Client: The target is a minor capsid protein from Bacillota, possibly just one domain: MIKPIPKRLLPHNCTYKEYLGNTGEGDEWGADTPLKFVKVEEKTQLKVTSNGREIVGNARLFYDLTNSSGLSDKPVQNSKIIFKDREYRVVDTDVLCGEEDNPHHYEVMLK

The starting antibody Fv, with each chain numbered sequentially, is: VH: DVQLQESGPGLVKPSQSLSLTCSVTGYSYQHLIRYNWIRQFPGNKLEWMGYISNDGSIAYNPSLKNRVSITRDTSKNQFFLKLNSVTAEDTARYYCTREHYYILYWGQGTLVTVSA VL: DIVMTQSQKFMSTSVGDRVSITCKASQNVEGYVAWYQQKPGQSPKLLIYSASDRYTGVPDRFTGSGSGTDFTLTINNMKSEDLADYFCQQGYSVVLTFGAGTKLELK

Structure prediction before any mutation:
């Protein structure tokens, strides 16, 4: 049986701000939501795009459905994650399942 | 599969420093990985000494009173243990382990004897 | 530190026996318990993780059970190759801790 990710492997806290959409006058984000007992694995890359060279930070956030706290639902695409004074955007979220297709944890891809 | 091999001097004099290398080879998943140093004393007692993670974070057993340091060379995929001011009580078999989530995979271990 | 206590240091057994080795944690470890087999001159070999899950290649005569603070490794139909030291280990706290071991011996 796959157990939850233990809290000792989830040493980080961060802030989540849910993307609320764009009204044509700009994007809106919700209130600060603290996330506890997560793991943020950061990586910085240089990416070549059609607009020239960009320095992109990326990260992967591990949120255990049992041992982490703060989220009521799966993170919404384009939401913000603030970690160590860095601001990330949610690109996508993978739902990793344990036994019998029950959700076990989220892996949240950040840029 | 991942392979772990410890190496270093087998004999160290009291008051000197013990230095060991863990060489890691083979394919591995790269997230939520820790490399631990664990030693086994005569009489079989096992003691966790500390870890270094794949993102460079470190923790040490407080019982070692800041005598321990763990470092890495990511270009060679190697991890290092340094234990300062050794005594005969530090004589043990020293293991490196790869931890994925909470599951430990052990190296072969290397015996270190502290003797005048 | 979380203390892992294996109250039996030695156990005498015979081929074909059912053997149960116990391990008690000083606090709830939420089932983050591993069991290892160690033979002379060898490194510990993982048998059981998460209290009850067999590691790949481990014979099904090895079973792990327990929750909270009380954990058991059971060997059904004991074989001569099972004569070894057995250790429990908790992985709940940052400081990992191990039981003192139980040595299986032939009668």
């Amino acid at each position: 049986m796959i157990k939850p990710i233990p809290k000792r492997l989830l040493p980080h806290n961060c802030t989540y701000k849910e993307y609320l959409g764009n009204t044509g006058e700009g994007d809106e984000w919700g209130a600060d939501t603290p996330l506890k007992f997560v793991k943020v694995e950061e990586k910085t890359q240089l990416k070549v795009t059609s607009n020239g060279r960009e320095i992109v930070g990326n990260a992967r956030l591990f949120y255990d459905l049992t041992n982490s706290s703060g989220l009521s639902d799966k993170p919404v695409q384009n939401s913000k994650i603030i970690f160590k004074d860095r601001e990330y955007r949610v690109v996508d979220t993978d739902v990793l399942c344990g036994e019998e297709d029950n959700p076990h944890h989220y892996e949240v891809m950040l840029k | 599969d991942v392979q772990l091999q410890e190496s270093g001097p087998g004999l160290v004099k009291p008051s000197q420093s013990l230095s060991l290398t863990c060489s890691v080879t083979g394919y591995s998943y790269q997230h939520l990985i820790r490399y631990n140093w664990i030693r086994q004393f005569p009489g079989n007692k096992l003691e966790w000494m500390g870890y270094i993670s794949n993102d460079g974070s470190i923790a040490y057993n407080p019982s070692l009173k800041n005598r321990v340091s763990i470092t890495r060379d990511t270009s060679k995929n190697q991890f290092f243990l340094k234990l300062n001011s050794v005594t005969a009580e530090d004589t043990a078999r020293y293991y490196c382990t790869r931890e994925h989530y909470y599951i430990l995979y052990w190296g072969q271990g290397t015996l270190v004897t502290v003797s005048a | 530190d979380i203390v892992m206590t294996q109250s039996q240091k030695f156990m005498s057994t015979s081929v074909g026996d059912r053997v149960s080795i116990t391990c008690k944690a000083s606090q709830n470890v939420e089932g983050y318990v591993a069991w290892y087999q160690q033979k002379p001159g060898q490194s510990p070999k993982l048998l059981i993780y998460s209290a009850s899950d067999r590691y790949t290649g481990v014979p099904d005569r090895f079973t792990g059970s327990g929750s909270g603070t009380d954990f058991t490794l059971t060997i059904n139909n004991m074989k001569s190759e099972d004569l070894a030291d057995y250790f429990c280990q908790q992985g709940y706290s940052v400081v990992l801790t191990f039981g003192a071991g139980t040595k299986l011996e032939l009668k």

Where does it sit?

Consultant: Its CDR3 loops and light chain meet the target's N-terminal stretch, M1 to L9, while heavy-chain CDR1 and CDR2 reach strand residues around K39 and E41. All structures and binding changes here are computed, not measured.

Client: Evaluate heavy-chain L32R+Y102G with light-chain Y32F.

Consultant: L32 rests against target K39 and F62, and both tyrosines contact target K3 and P6. Predicted affinity drops sharply, with no reliable pose. Lost packing or a new positive charge near K39 could be responsible.

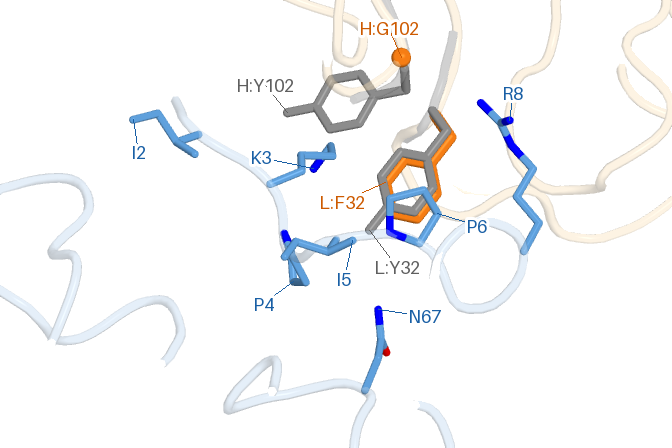
Light-chain Y32F and heavy-chain Y102G, overlaid on the earlier pose near target K3 and P6, with old side chains gray, new ones orange and target residues blue. Here and below, any dashes link polar atoms that lie close in one sampled model; the discussion ignores those that don't recur across predictions.

Client: Does heavy-chain Y102D with light-chain E30R give the target a stronger partner?

Consultant: Y102 also hydrogen-bonds to target K3's backbone, while E30 only grazes K3. The prediction is a weaker partner, its placement uncertain. Losing the ring may hurt, as may adding arginine beside a basic stretch.

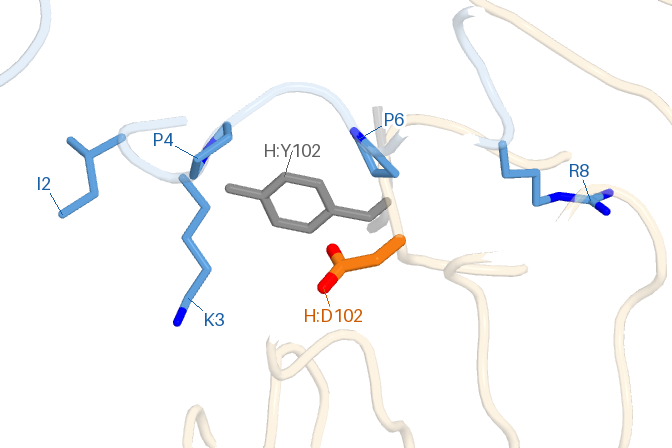
Heavy-chain Y102D near target K3, P4 and P6.

Client: Is heavy-chain R34K an improvement or a regression?

Consultant: R34, in CDR1, contacts target L9 and hydrogen-bonds to R8's backbone, despite their like charges. A large predicted regression, without a dependable pose. Lysine plausibly keeps the repulsion while losing the contacts that offset it.

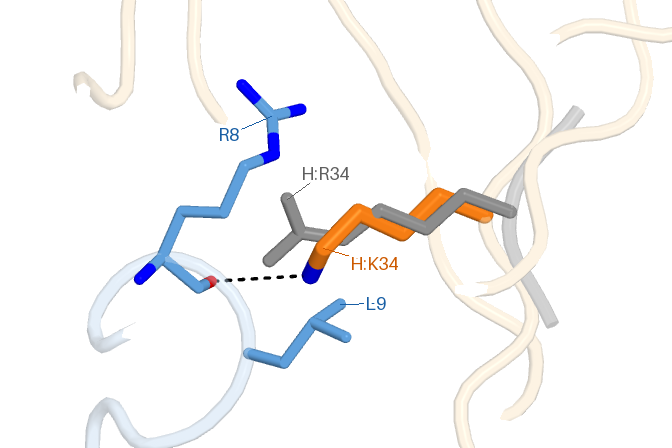
Heavy-chain R34K beside target R8 and L9.

Client: What do heavy-chain H31T+Y102Q and light-chain G31Y do to affinity?

Consultant: H31 hydrogen-bonds to target E41 and lies against R60 and F62. Y102 covers K3 and P6, and G31 skims K3. Computed affinity falls steeply, and no pose is convincing. Two interface rings disappear together, so blame cannot be apportioned.

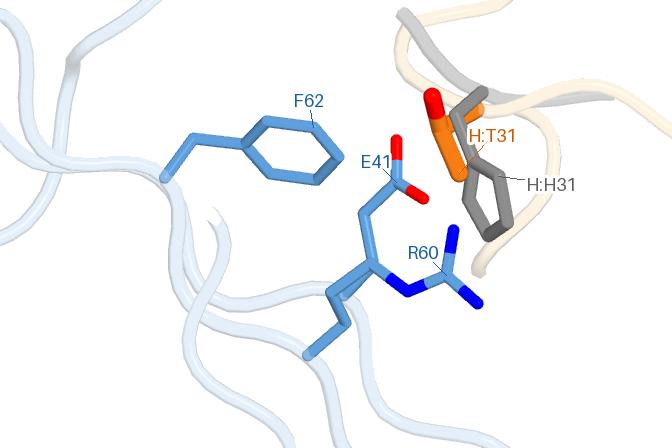
Heavy-chain H31T among target E41, R60 and F62.

Client: Would heavy-chain Y102L with light-chain S50N make a stronger partner?

Consultant: Both original residues lean on target K3. No, a weaker one is predicted, with the pose unresolved. Leucine lacks tyrosine's flat face and hydroxyl, though the asparagine could also interfere.

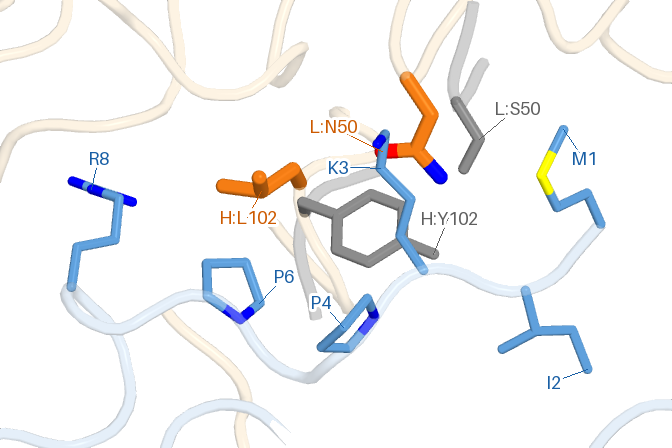
Heavy-chain Y102L and light-chain S50N around target M1 to P6.

Client: Is heavy-chain Y101F with light-chain L96I a step forward or back?

Consultant: Y101 touches target I5 and hydrogen-bonds to H105, while L96 brushes R8. A step back in the predictions, with no trustworthy pose. Either the missing hydroxyl or isoleucine's different branching might matter.

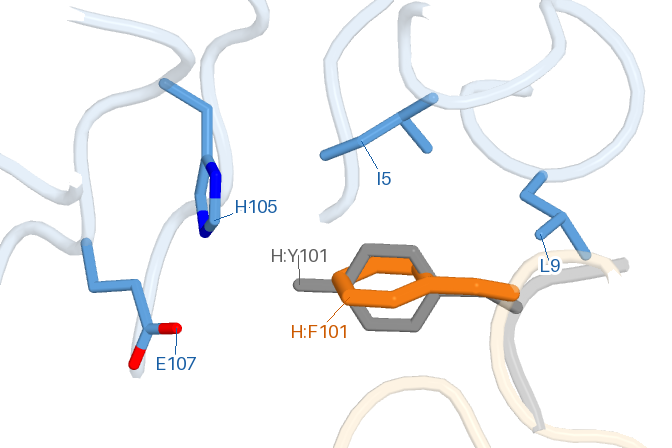
Heavy-chain Y101F near target I5 and H105.

Client: Evaluate heavy-chain N54D with light-chain D53T+L96V.

Consultant: N54 and L96 lightly touch target E41 and R8 respectively, and D53 hydrogen-bonds to M1's backbone. Expected affinity decreases greatly, and the placement is unclear. Aspartate beside E41 could be repelled, but that is one of three suspects.

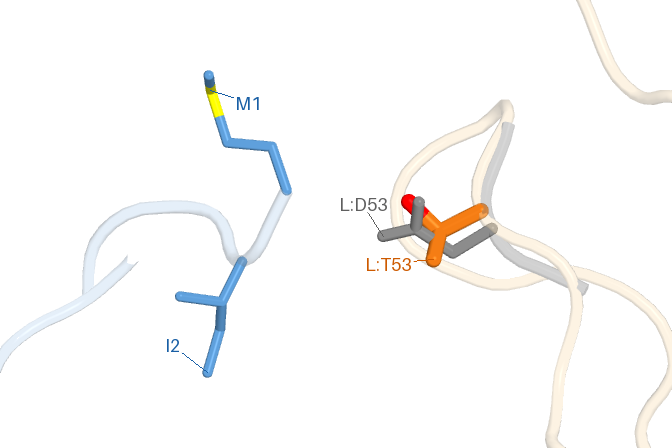
Light-chain D53T beside target M1 and I2.

Client: Does light-chain G31Y alone make a stronger partner?

Consultant: This CDR1 glycine scarcely reaches target K3. The modelled partner is weaker and has no settled pose. A large ring may crowd the site or disturb the loop.

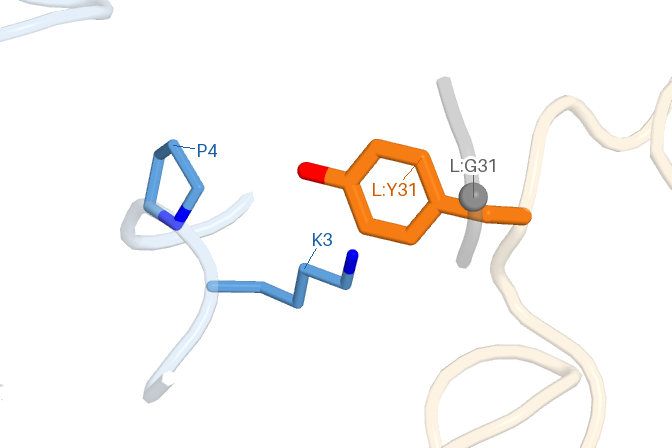
Light-chain G31Y near target K3 and P4.

Client: Is light-chain G91L an improvement or a regression?

Consultant: G91, in CDR3, makes a backbone hydrogen bond to target R8. A predicted improvement, and our new baseline. Leucine hardly meets R8, so the benefit seems indirect. Heavy-chain N54 now hydrogen-bonds to target E41, Y101 reaches P6, and Y102 takes over the bond to P4's backbone from light-chain Y32.

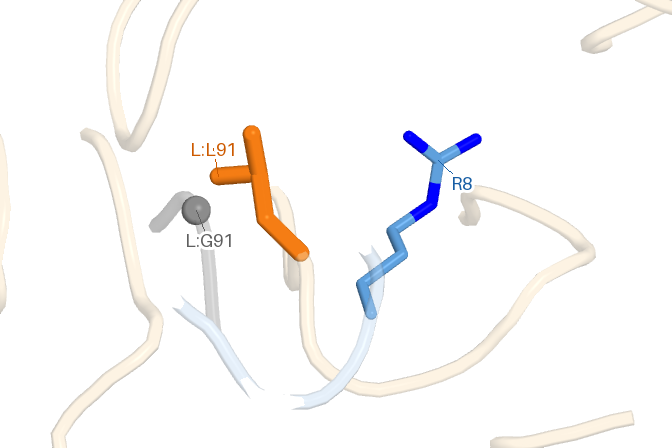
Light-chain G91L beside target R8.

Client: How do heavy-chain N54S and light-chain L91S affect affinity?

Consultant: N54 holds that new bond to target E41, while L91 is marginal at R8. Predicted affinity is far below the baseline, with no credible pose. Serine may be too short to reach E41, though neither mutation is isolated.

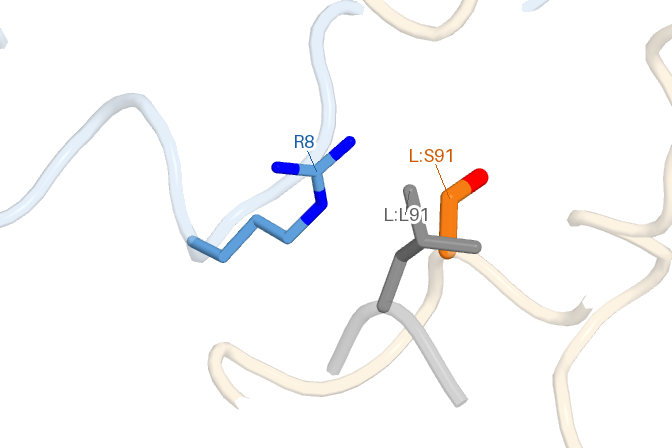
Light-chain L91S beside target R8.

Client: Does heavy-chain Y102W give a stronger partner?

Consultant: Y102 sits against target K3 and P6 and bonds to P4's backbone. No, a weaker one is computed. Tryptophan adds contact with I2 but loses that bond. Light-chain Y32 regains it, yet heavy-chain Y101 leaves I5 and P6, and light-chain E30 loses a salt bridge to K7. The larger ring apparently unsettles its neighbors.

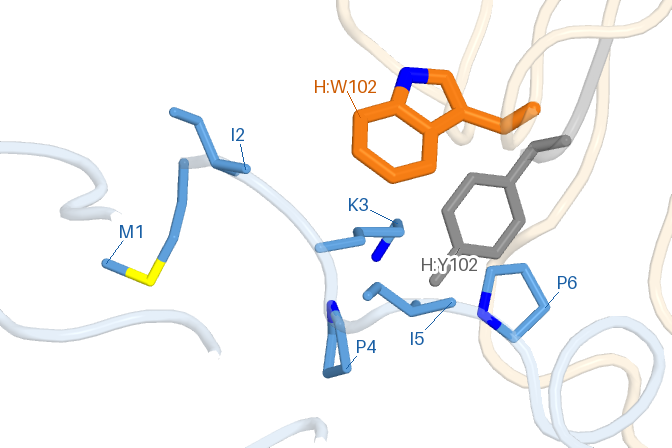
Heavy-chain Y102W along target M1 to P6.

Client: Is heavy-chain S57D+L104M better or worse for binding?

Consultant: S57, in CDR2, grazes target K39, and L104 has no lasting target contact. Better, by prediction, so both join the baseline. D57 forms a salt bridge with K39 and a hydrogen bond with H12, while M104 stays off the target. Charge pairing is the likelier cause, although methionine could act indirectly.

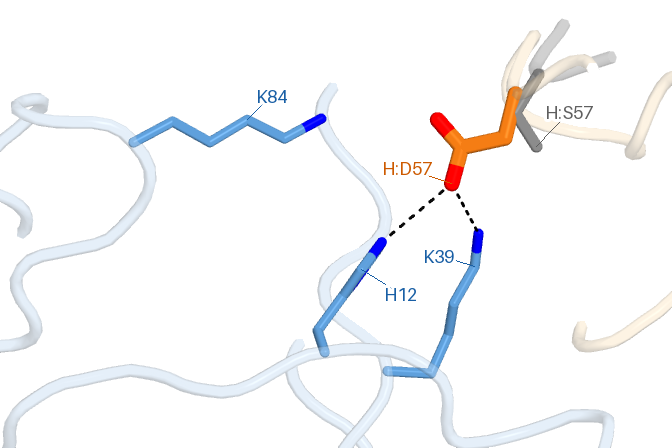
Heavy-chain S57D near target H12, K39 and K84.

Client: Evaluate heavy-chain D55T with light-chain L96S.

Consultant: D55 forms a salt bridge with target K39, close to the like-charged E41, and L96 now presses against R8. Modelled affinity decreases heavily. Threonine touches K39 and E41 without the bridge, serine largely lets go of R8, and light-chain E30 and Y32 lose their bonds to K7. Both patches probably suffer.

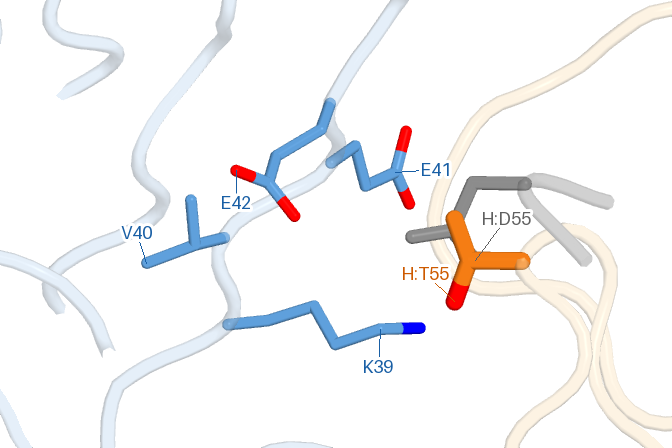
Heavy-chain D55T beside target K39 to E42.

Client: Do light-chain G31S+V94D make a stronger partner?

Consultant: G31 now has no persistent target contact, and V94 makes a backbone hydrogen bond to target R8. Yes, a stronger one is predicted, and this candidate becomes the baseline. S31 stays clear and D94 keeps the same bond, so the contacts do not explain the gain.

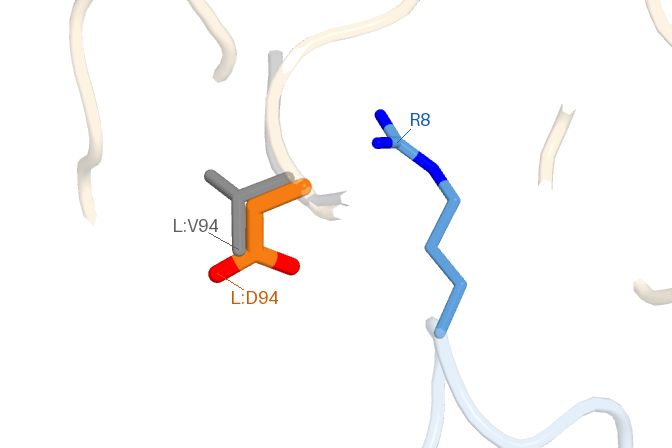
Light-chain V94D beside target R8.

Client: Is heavy-chain R34L with light-chain L91S+D94V an improvement or a regression?

Consultant: R34 lies against target R8 and L9, with its backbone bond and like charge at R8. L91 skims R8, and D94 bonds to it through the backbone. A predicted improvement, and all three are kept. L34 preserves the packing without the charge or hydrogen bond, and heavy-chain Y51 moves against R8. S91 and V94 contact R8 much as their predecessors do. Relieved repulsion is plausible, but no candidate isolates it.

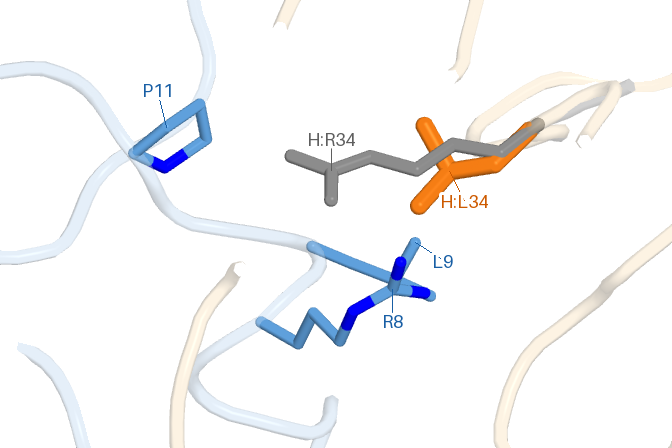
Heavy-chain R34L near target R8, L9 and P11.

Client: Which design is best overall?

Consultant: That last candidate, with a confident modelled interface and far better predicted binding than the start. It carries heavy-chain R34L+S57D+L104M and light-chain G31S+G91S: VH: DVQLQESGPGLVKPSQSLSLTCSVTGYSYQHLILYNWIRQFPGNKLEWMGYISNDGDIAYNPSLKNRVSITRDTSKNQFFLKLNSVTAEDTARYYCTREHYYIMYWGQGTLVTVSA VL: DIVMTQSQKFMSTSVGDRVSITCKASQNVESYVAWYQQKPGQSPKLLIYSASDRYTGVPDRFTGSGSGTDFTLTINNMKSEDLADYFCQQSYSVVLTFGAGTKLELK

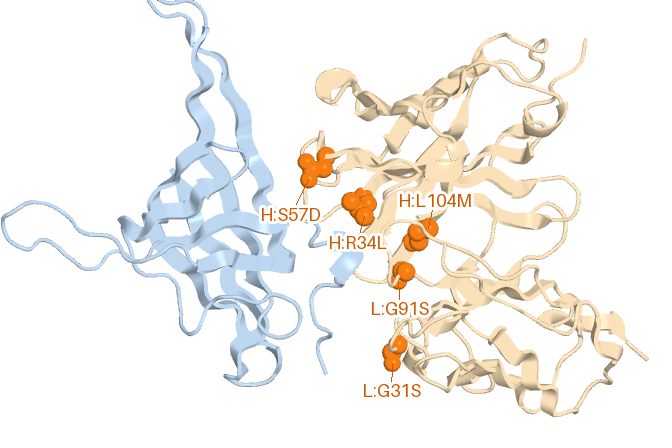
The final complex, with the target pale blue, the binder pale orange and side chains that differ from the start as orange spheres.

Client: What does this target want from a binder?

Consultant: The predictions favor acids facing its basic residues: heavy-chain D55 and D57 at K39, heavy-chain E99 at R8, and light-chain E30 and D53 at K7 and K3. Target R8 is also enclosed by heavy-chain L34 and Y51 and light-chain L96.

They favor tyrosines along target K3 to K7, at heavy-chain 101 and 102 and light-chain 32. Every candidate replacing heavy-chain Y102 fares worse, though only tryptophan is tried alone. On the strands, heavy-chain H31 and N54 supply hydrogen bonds to target E41, while H31 and L32 cover F62.

They disfavor lysine at heavy-chain 34, tyrosine at light-chain 31 and, from combined mutations only, removing heavy-chain D55's charge or shrinking light-chain L96.